Reshaping a minibinder for a Zixibacteria UPF0102 protein

The target is UPF0102 protein DRP26_05655, from an unclassified member of candidate division Zixibacteria: MKKPGEIGEDMATEYLKKKGYQILERNWRGDNKLKCPEIDIIAEKNNIIVFIEVKTSSTGVFGEPEHWITLQKQKRLAVGASGYLTRYSQTKIECRFDAITINLQTRPPLINHIKNAFSMPDEDTN

The starting design is a 63-residue minibinder: PVKIPPFRPKGRLRVFVEARDEDGNKRMFFITAEYYHETKRIAKERGYNREELKELLKERLLQ

A model of the two together, with the target as the first chain:
């Protein structure tokens, strides 16, 4: 029996495939020493590597993305993503961080793909 | 804004860099120390200061 989050992630995966994304990883974890959160989906389209967070609601209630992807989580996701990207030999890789929300209360379920859900904040050099 | 990594002969410096394209869209890139050092070498050959180096980096990323 699948939990709502597993159903939602499966649906997000099929949605991305239909939109032409190649799925590279699901539920990928970086270095345990960094305590990075797992990245729900890693996908590729048009030479852009996309790191995707999936939020599923069986009640139809979400929050704004900034409420469920906090700044601290964004930083930790970036660390995990950087770890993933070290597998590539390319010296420059275009990438993006997206969110997908899945509303299971509707028929059919409502999928919302939020591209560029967050950016990297600047770090002071001094 | 670009984080300018220091030169590290054995270091593995990797950063995310955002740049705006001509339409104003933000694009994000993950670059290695090798990419940054190549850009820095070109800037040195051209006599660029740090601000000109940052602009060269963004220009190269958006090609």
């Amino acid at each position: 029996m699948k939990k709502p989050g597993e159903i939602g992630e499966d649906m997000a995966t099929e949605y991305l495939k239909k939109k032409g994304y190649q799925i590279l990883e699901r539920n990928w974890r970086g270095d345990n020493k960094l305590k990075c959160p797992e990245i729900d989906i890693i996908a590729e389209k048009n030479n852009i590597i996309v790191f995707i967070e999936v939020k599923t609601s069986s009640t139809g209630v979400f929050g704004e993305p900034e409420h469920w992807i906090t700044l601290q989580k964004q930083k930790r996701l970036a660390v995990g993503a950087s770890g993933y990207l070290t597998r590539y030999s390319q010296t420059k890789i275009e990438c993006r961080f997206d969110a997908i929300t899945i509303n299971l209360q509707t028929r059919p379920p409502l999928i919302n793909h939020i591209k560029n859900a967050f950016s990297m904040p600047d770090e002071d050099t001094n | 804004p670009v984080k300018i990594p220091p030169f590290r002969p054995k270091g593995r410096l990797r950063v995310f860099v955002e740049a705006r394209d001509e339409d104003g869209n933000k694009r994000m890139f993950f670059i290695t120390a090798e990419y940054y050092h190549e850009t820095k070498r070109i800037a040195k050959e051209r006599g660029y200061n740090r601000e000109e180096l940052k602009e060269l980096l963004k220009e190269r990323l958006l090609q």

The site spans a target helix bearing A78, S82 and L85, a strand running from K92 through F97, and a tail that turns acidic at D122, E123 and D124. The binder's third strand pairs with the target strand, while its second lays F16 across the helix and target C95, F97 and M120. All structures and binding changes here come from computation, not experiment.

Each trial mutates the parent sequence, the best binder so far, and is compared with it. Residues numbered above 63 always belong to the target.

What does Y35F do? Y35, in the binder's first helix, rests against target T91 and K92.

Result: The mutation is expected to help and joins the parent sequence. F35 keeps both contacts, while binder E34 reaches T91 and binder R60 gains a backbone hydrogen bond to K92. The ring apparently suffices here, and shedding the hydroxyl may let its neighbors settle closer.

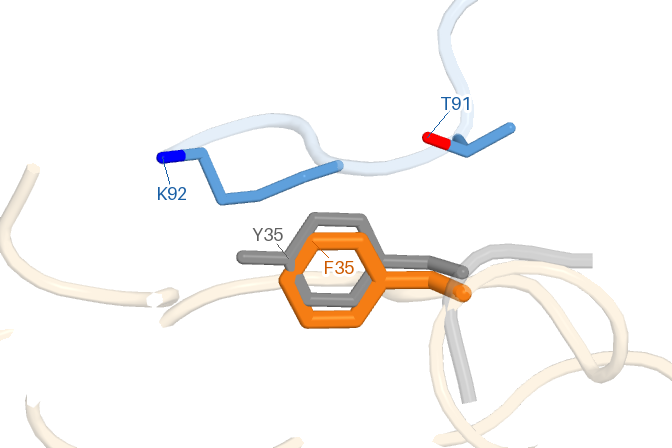
Y35F beside target T91 and K92, with the old side chain gray, the new one orange and target residues blue. Each close-up shows one of several predicted models, with close polar atoms joined by dashes; only those that persist from model to model count as bonds in the text.

How does P5F+M28I fare? P5, in the binder's first strand, touches M120. M28, in the third, pairs its backbone with C95 and lies against C95, F97, S119 and M120.

Result: Predicted affinity is higher, and both mutations are kept. F5 reaches A78 and P121, binder F7 meets the target helix, and I28 retains everything but S119. A larger hydrophobic side chain bridging helix and tail is a plausible cause, though the two effects are not separated here.

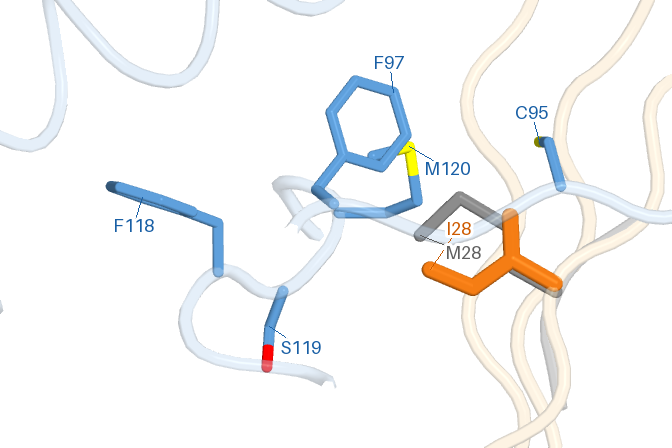
M28I with target C95, F97, F118, S119 and M120.

What about P6A+F29W? P6 leans on E123 in the target's tail, and F29 on E94 in its strand.

Result: The pair comes out ahead in the prediction and is carried forward. A6 forms backbone hydrogen bonds with E123 and T125 and touches D124, W29 adds I93, and binder F5 spreads onto V79, M120 and E123. Alanine has the backbone NH that proline lacks, which probably helps the tail pair with the first strand. The larger ring at 29 may also contribute.

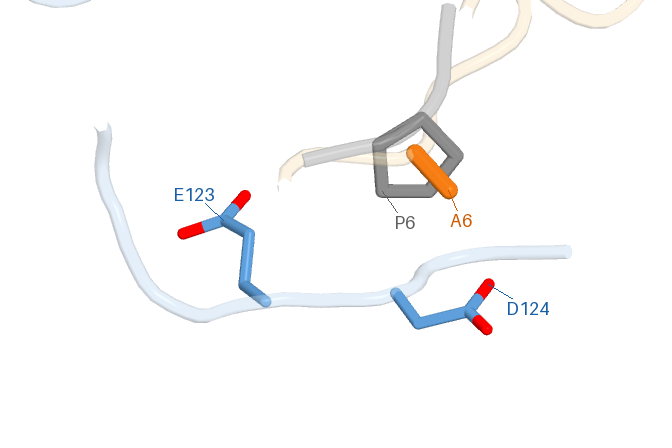
P6A next to target E123 and D124.

What happens with F7L+F16I? F7 sits on V79 and S82, while F16 covers A78, A81, S82, L85, C95, F97 and M120.

Result: This is expected to hurt, so the parent sequence stays. L7 touches A78 and V79, I16 keeps only A78 and M120, and binder F5 loses several contacts. Shrinking two rings at once may leave the hydrophobic patch underfilled, but neither mutation can be blamed alone.

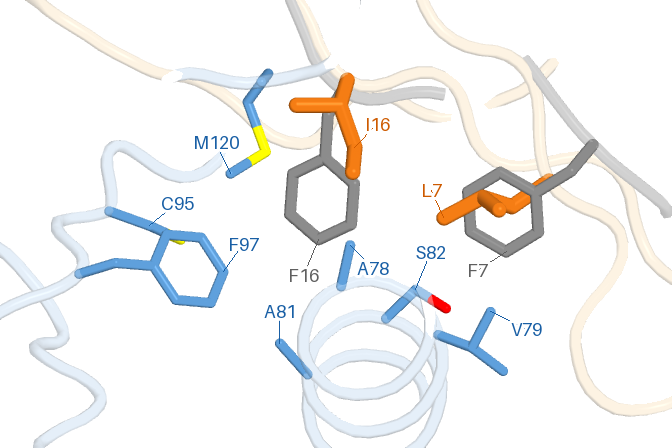
F16I and F7L among target A78, V79, A81, S82, C95, F97 and M120.

Does E18Q+K26N change anything? E18, in the second strand, touches S119 and M120 and hydrogen bonds to the M120 backbone. K26, in the third, hydrogen bonds with N116, F118 and S119.

Result: Predicted affinity is about the same, and neither is adopted. Q18 reproduces the glutamate's contacts, suggesting that the charge is unnecessary. The shorter N26 keeps only a backbone bond to N116, so the lysine's other bonds seem dispensable.

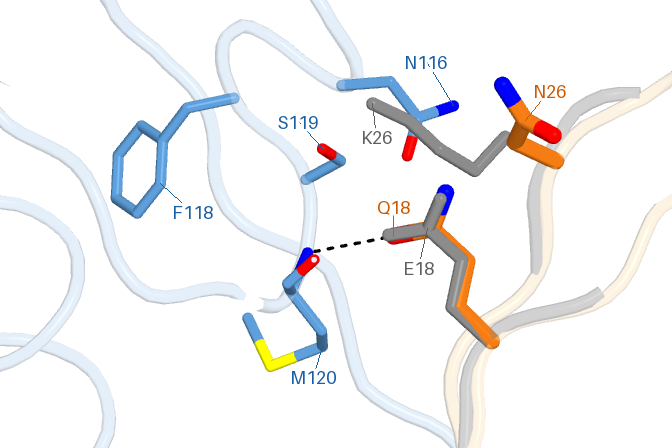
E18Q and K26N near target N116, F118, S119 and M120.

Where does F5P+R8M lead? F5 now touches K75, A78, V79, M120, P121 and E123, and R8, in the following loop, hydrogen bonds to N126.

Result: The design falls far behind in the prediction and is dropped. Neither new residue holds a steady contact, and binder I4 and A6 lose backbone bonds to the tail. Proline removes both a large side chain and a backbone NH, which could loosen the whole first strand, although R8M may share responsibility.

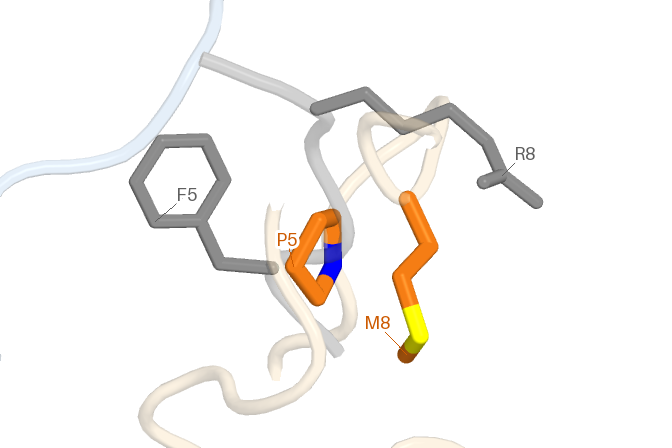
F5P and R8M, with the old binder laid onto the new pose and no target residue close enough to draw.

And I4L+F5M? I4 bonds through its backbone to D122 and E123, next to where F5 spans helix and tail.

Result: The prediction is essentially unchanged, and the parent sequence stands. L4 keeps both backbone bonds, while M5 touches only A78 and P121. A flexible hydrophobic side chain seems adequate at 5 while the strand stays paired.

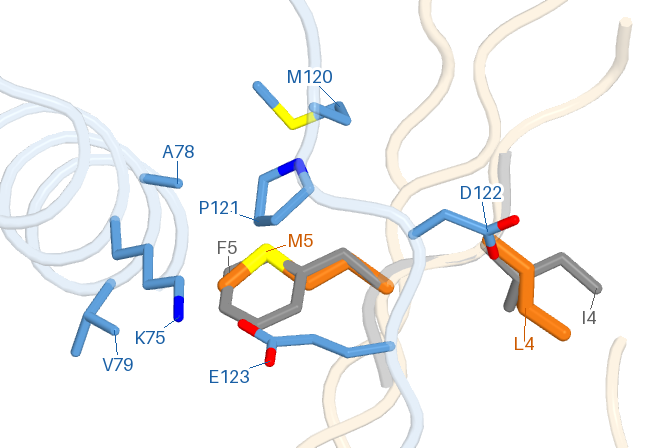
F5M and I4L with target K75, A78, V79 and M120 through E123.

What comes of I28H+I31N? Both sit in the third strand, I28 against C95, F97 and M120, and I31 against K92.

Result: Predicted affinity is lower, and the pair is discarded. H28 keeps its backbone pairing but loses F97, and N31 only grazes T91 and K92. Polar groups probably suit these spots poorly, since one is a hydrophobic patch and the other likely uses the lysine's hydrocarbon stem. Either mutation could account for the loss.

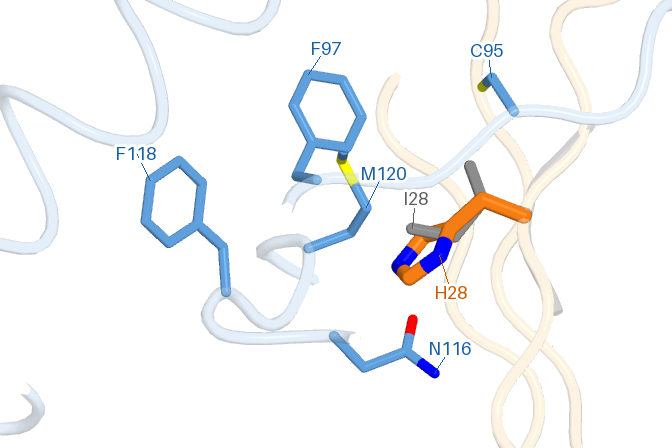
I28H with target C95, F97, N116, F118 and M120.

How about R8Y? R8 hydrogen bonds to N126, the target's last residue.

Result: It draws level in the prediction and is not kept. Y8 also bonds to N126 and lies against it, so a positive charge appears unnecessary here.

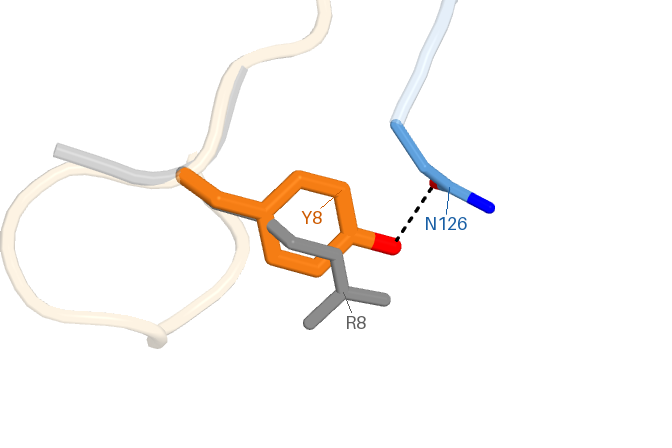
R8Y beside target N126.

What does F5Y+L13I do? F5 lies between the target's helix and tail, while L13, in a binder loop, just brushes N126.

Result: No real change in affinity is predicted, and the parent sequence remains. Y5 keeps A78, M120, P121 and E123 but loses K75 and V79, and I13 has no lasting contact. The ring evidently does much the same job with a hydroxyl attached.

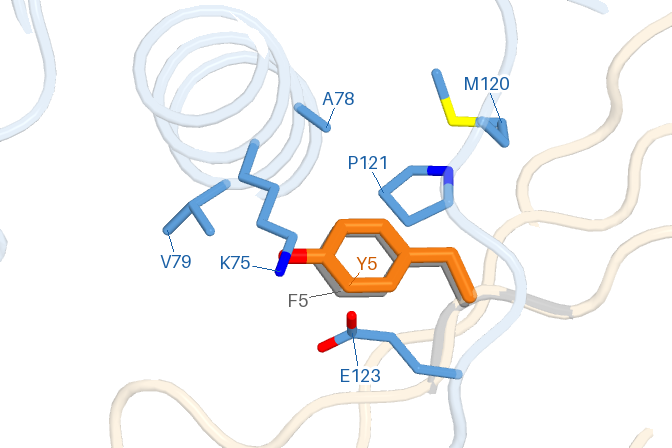
F5Y among target K75, A78, V79, M120, P121 and E123.

What about F16L? F16 reaches across the target's helix and strand to M120.

Result: Predicted affinity holds roughly steady, and F16 stays. L16 touches only A78 and M120, just as isoleucine did, so those lost contacts alone cannot explain the setback with F7L+F16I. That may instead reflect F7L, isoleucine's branching near the backbone, or the combination.

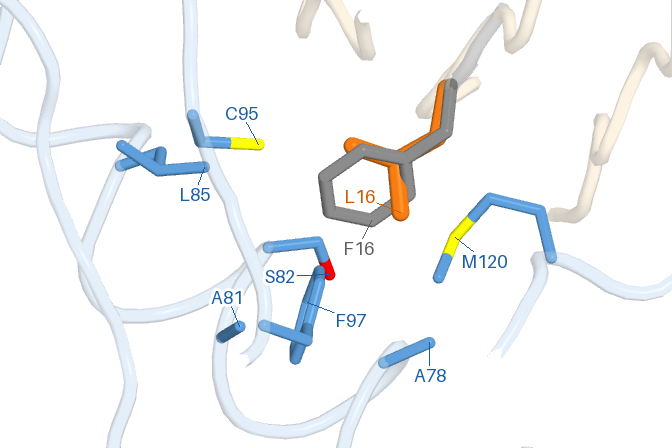
F16L with target A78, A81, S82, L85, C95, F97 and M120.

How does F30N fare? F30, in the third strand, rests on S82 and L85 and pairs its backbone with I93.

Result: The prediction shows little difference, so it is not adopted. N30 loses S82 but keeps L85 and the pairing, suggesting that the backbone matters more than the ring.

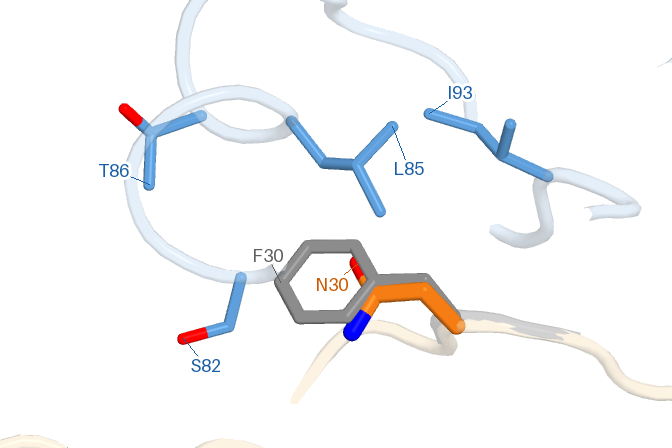
F30N near target S82, L85, T86 and I93.

What happens with K10M+R60W? K10, in a loop, forms a salt bridge with target D31. R60, in the second helix, has a backbone hydrogen bond to K92.

Result: The pair ties with the parent sequence in the prediction and is set aside. M10 moves onto target K33 and L34. W60 hardly reaches K92, but binder L61 picks up a backbone bond to it. These exchanges may roughly cancel.

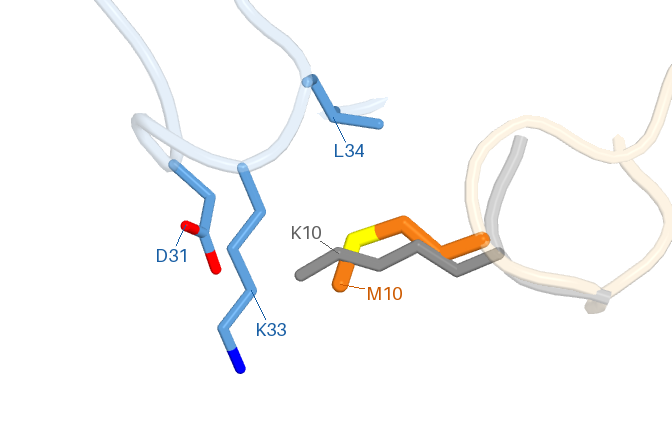
K10M with target D31, K33 and L34.

Does R50L matter? R50, in the second helix, forms salt bridges with D122 and D124.

Result: It is expected to neither help nor hurt, and R50 stays. L50 makes no steady contact, so the bridges seem to add little, as is common when charges are exposed to water.

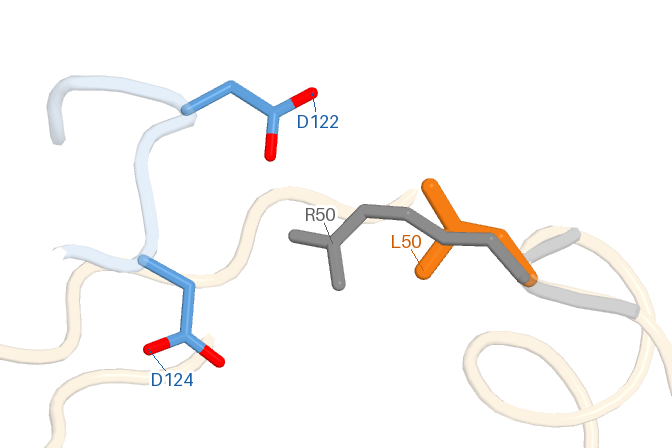
R50L near target D122 and D124.

And P9V+I28M? P9, in a loop, touches target L34, while I28 lies on C95, F97 and M120.

Result: Predicted affinity barely moves, and neither is kept. Both new residues preserve those contacts. Methionine and isoleucine look interchangeable at 28, hinting that P5F drove the gain from P5F+M28I.

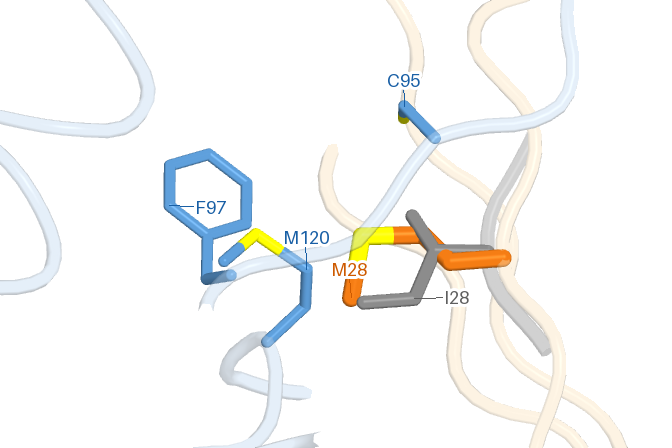
I28M against target C95, F97 and M120.

What does R50E+L61R do? R50 bridges to D122 and D124, and L61, in the same helix, leans on K92.

Result: The pair comes out behind in the prediction and is dropped. E50 puts a negative charge near E123, while R61 still touches K92 and gains a backbone bond to it. Since leucine was tolerated at 50, repulsion is likelier than the lost bridges to be the cause. Placing arginine beside the target's lysine may cost something too.

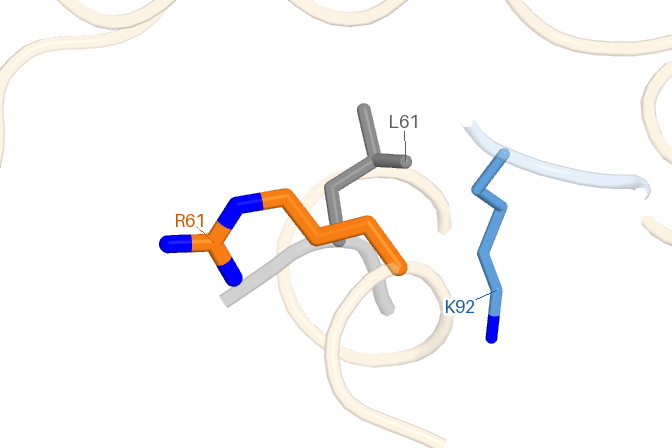
L61R beside target K92.

The best design carries P5F+P6A+M28I+F29W+Y35F. Its modelled interface is confident, and it comes out far ahead of the start in the prediction: PVKIFAFRPKGRLRVFVEARDEDGNKRIWFITAEFYHETKRIAKERGYNREELKELLKERLLQ

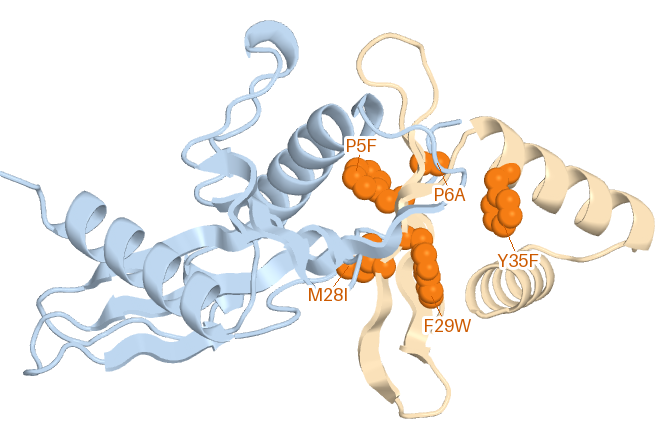
The final complex, with the target pale blue, the binder pale orange and side chains that differ from the start as orange spheres.

The predictions favor a binder that pairs backbones with the target in two places: binder positions 28, 30 and 32 with C95, I93 and T91, and positions 4 and 6 with the acidic tail. They favor avoiding proline at 5 and 6, with alanine at 6 and a sizable hydrophobic residue (F, Y or M) at 5.

Between these pairings, the target's helix, C95, F97 and M120 are best covered by hydrophobic side chains: F at 7, F or L at 16, and I or M at 28. Along the target strand, the favored design has W at 29 and I at 31, with F at 35 nearby. Shrinking 7 and 16 together, or making 28 and 31 polar together, is predicted to weaken binding.

Position 30 and the polar contacts at 8, 10, 18, 26 and 50 look more forgiving. Salt bridges at the rim appear optional, but the predictions disfavor combining an acid beside the target's tail with a base beside K92.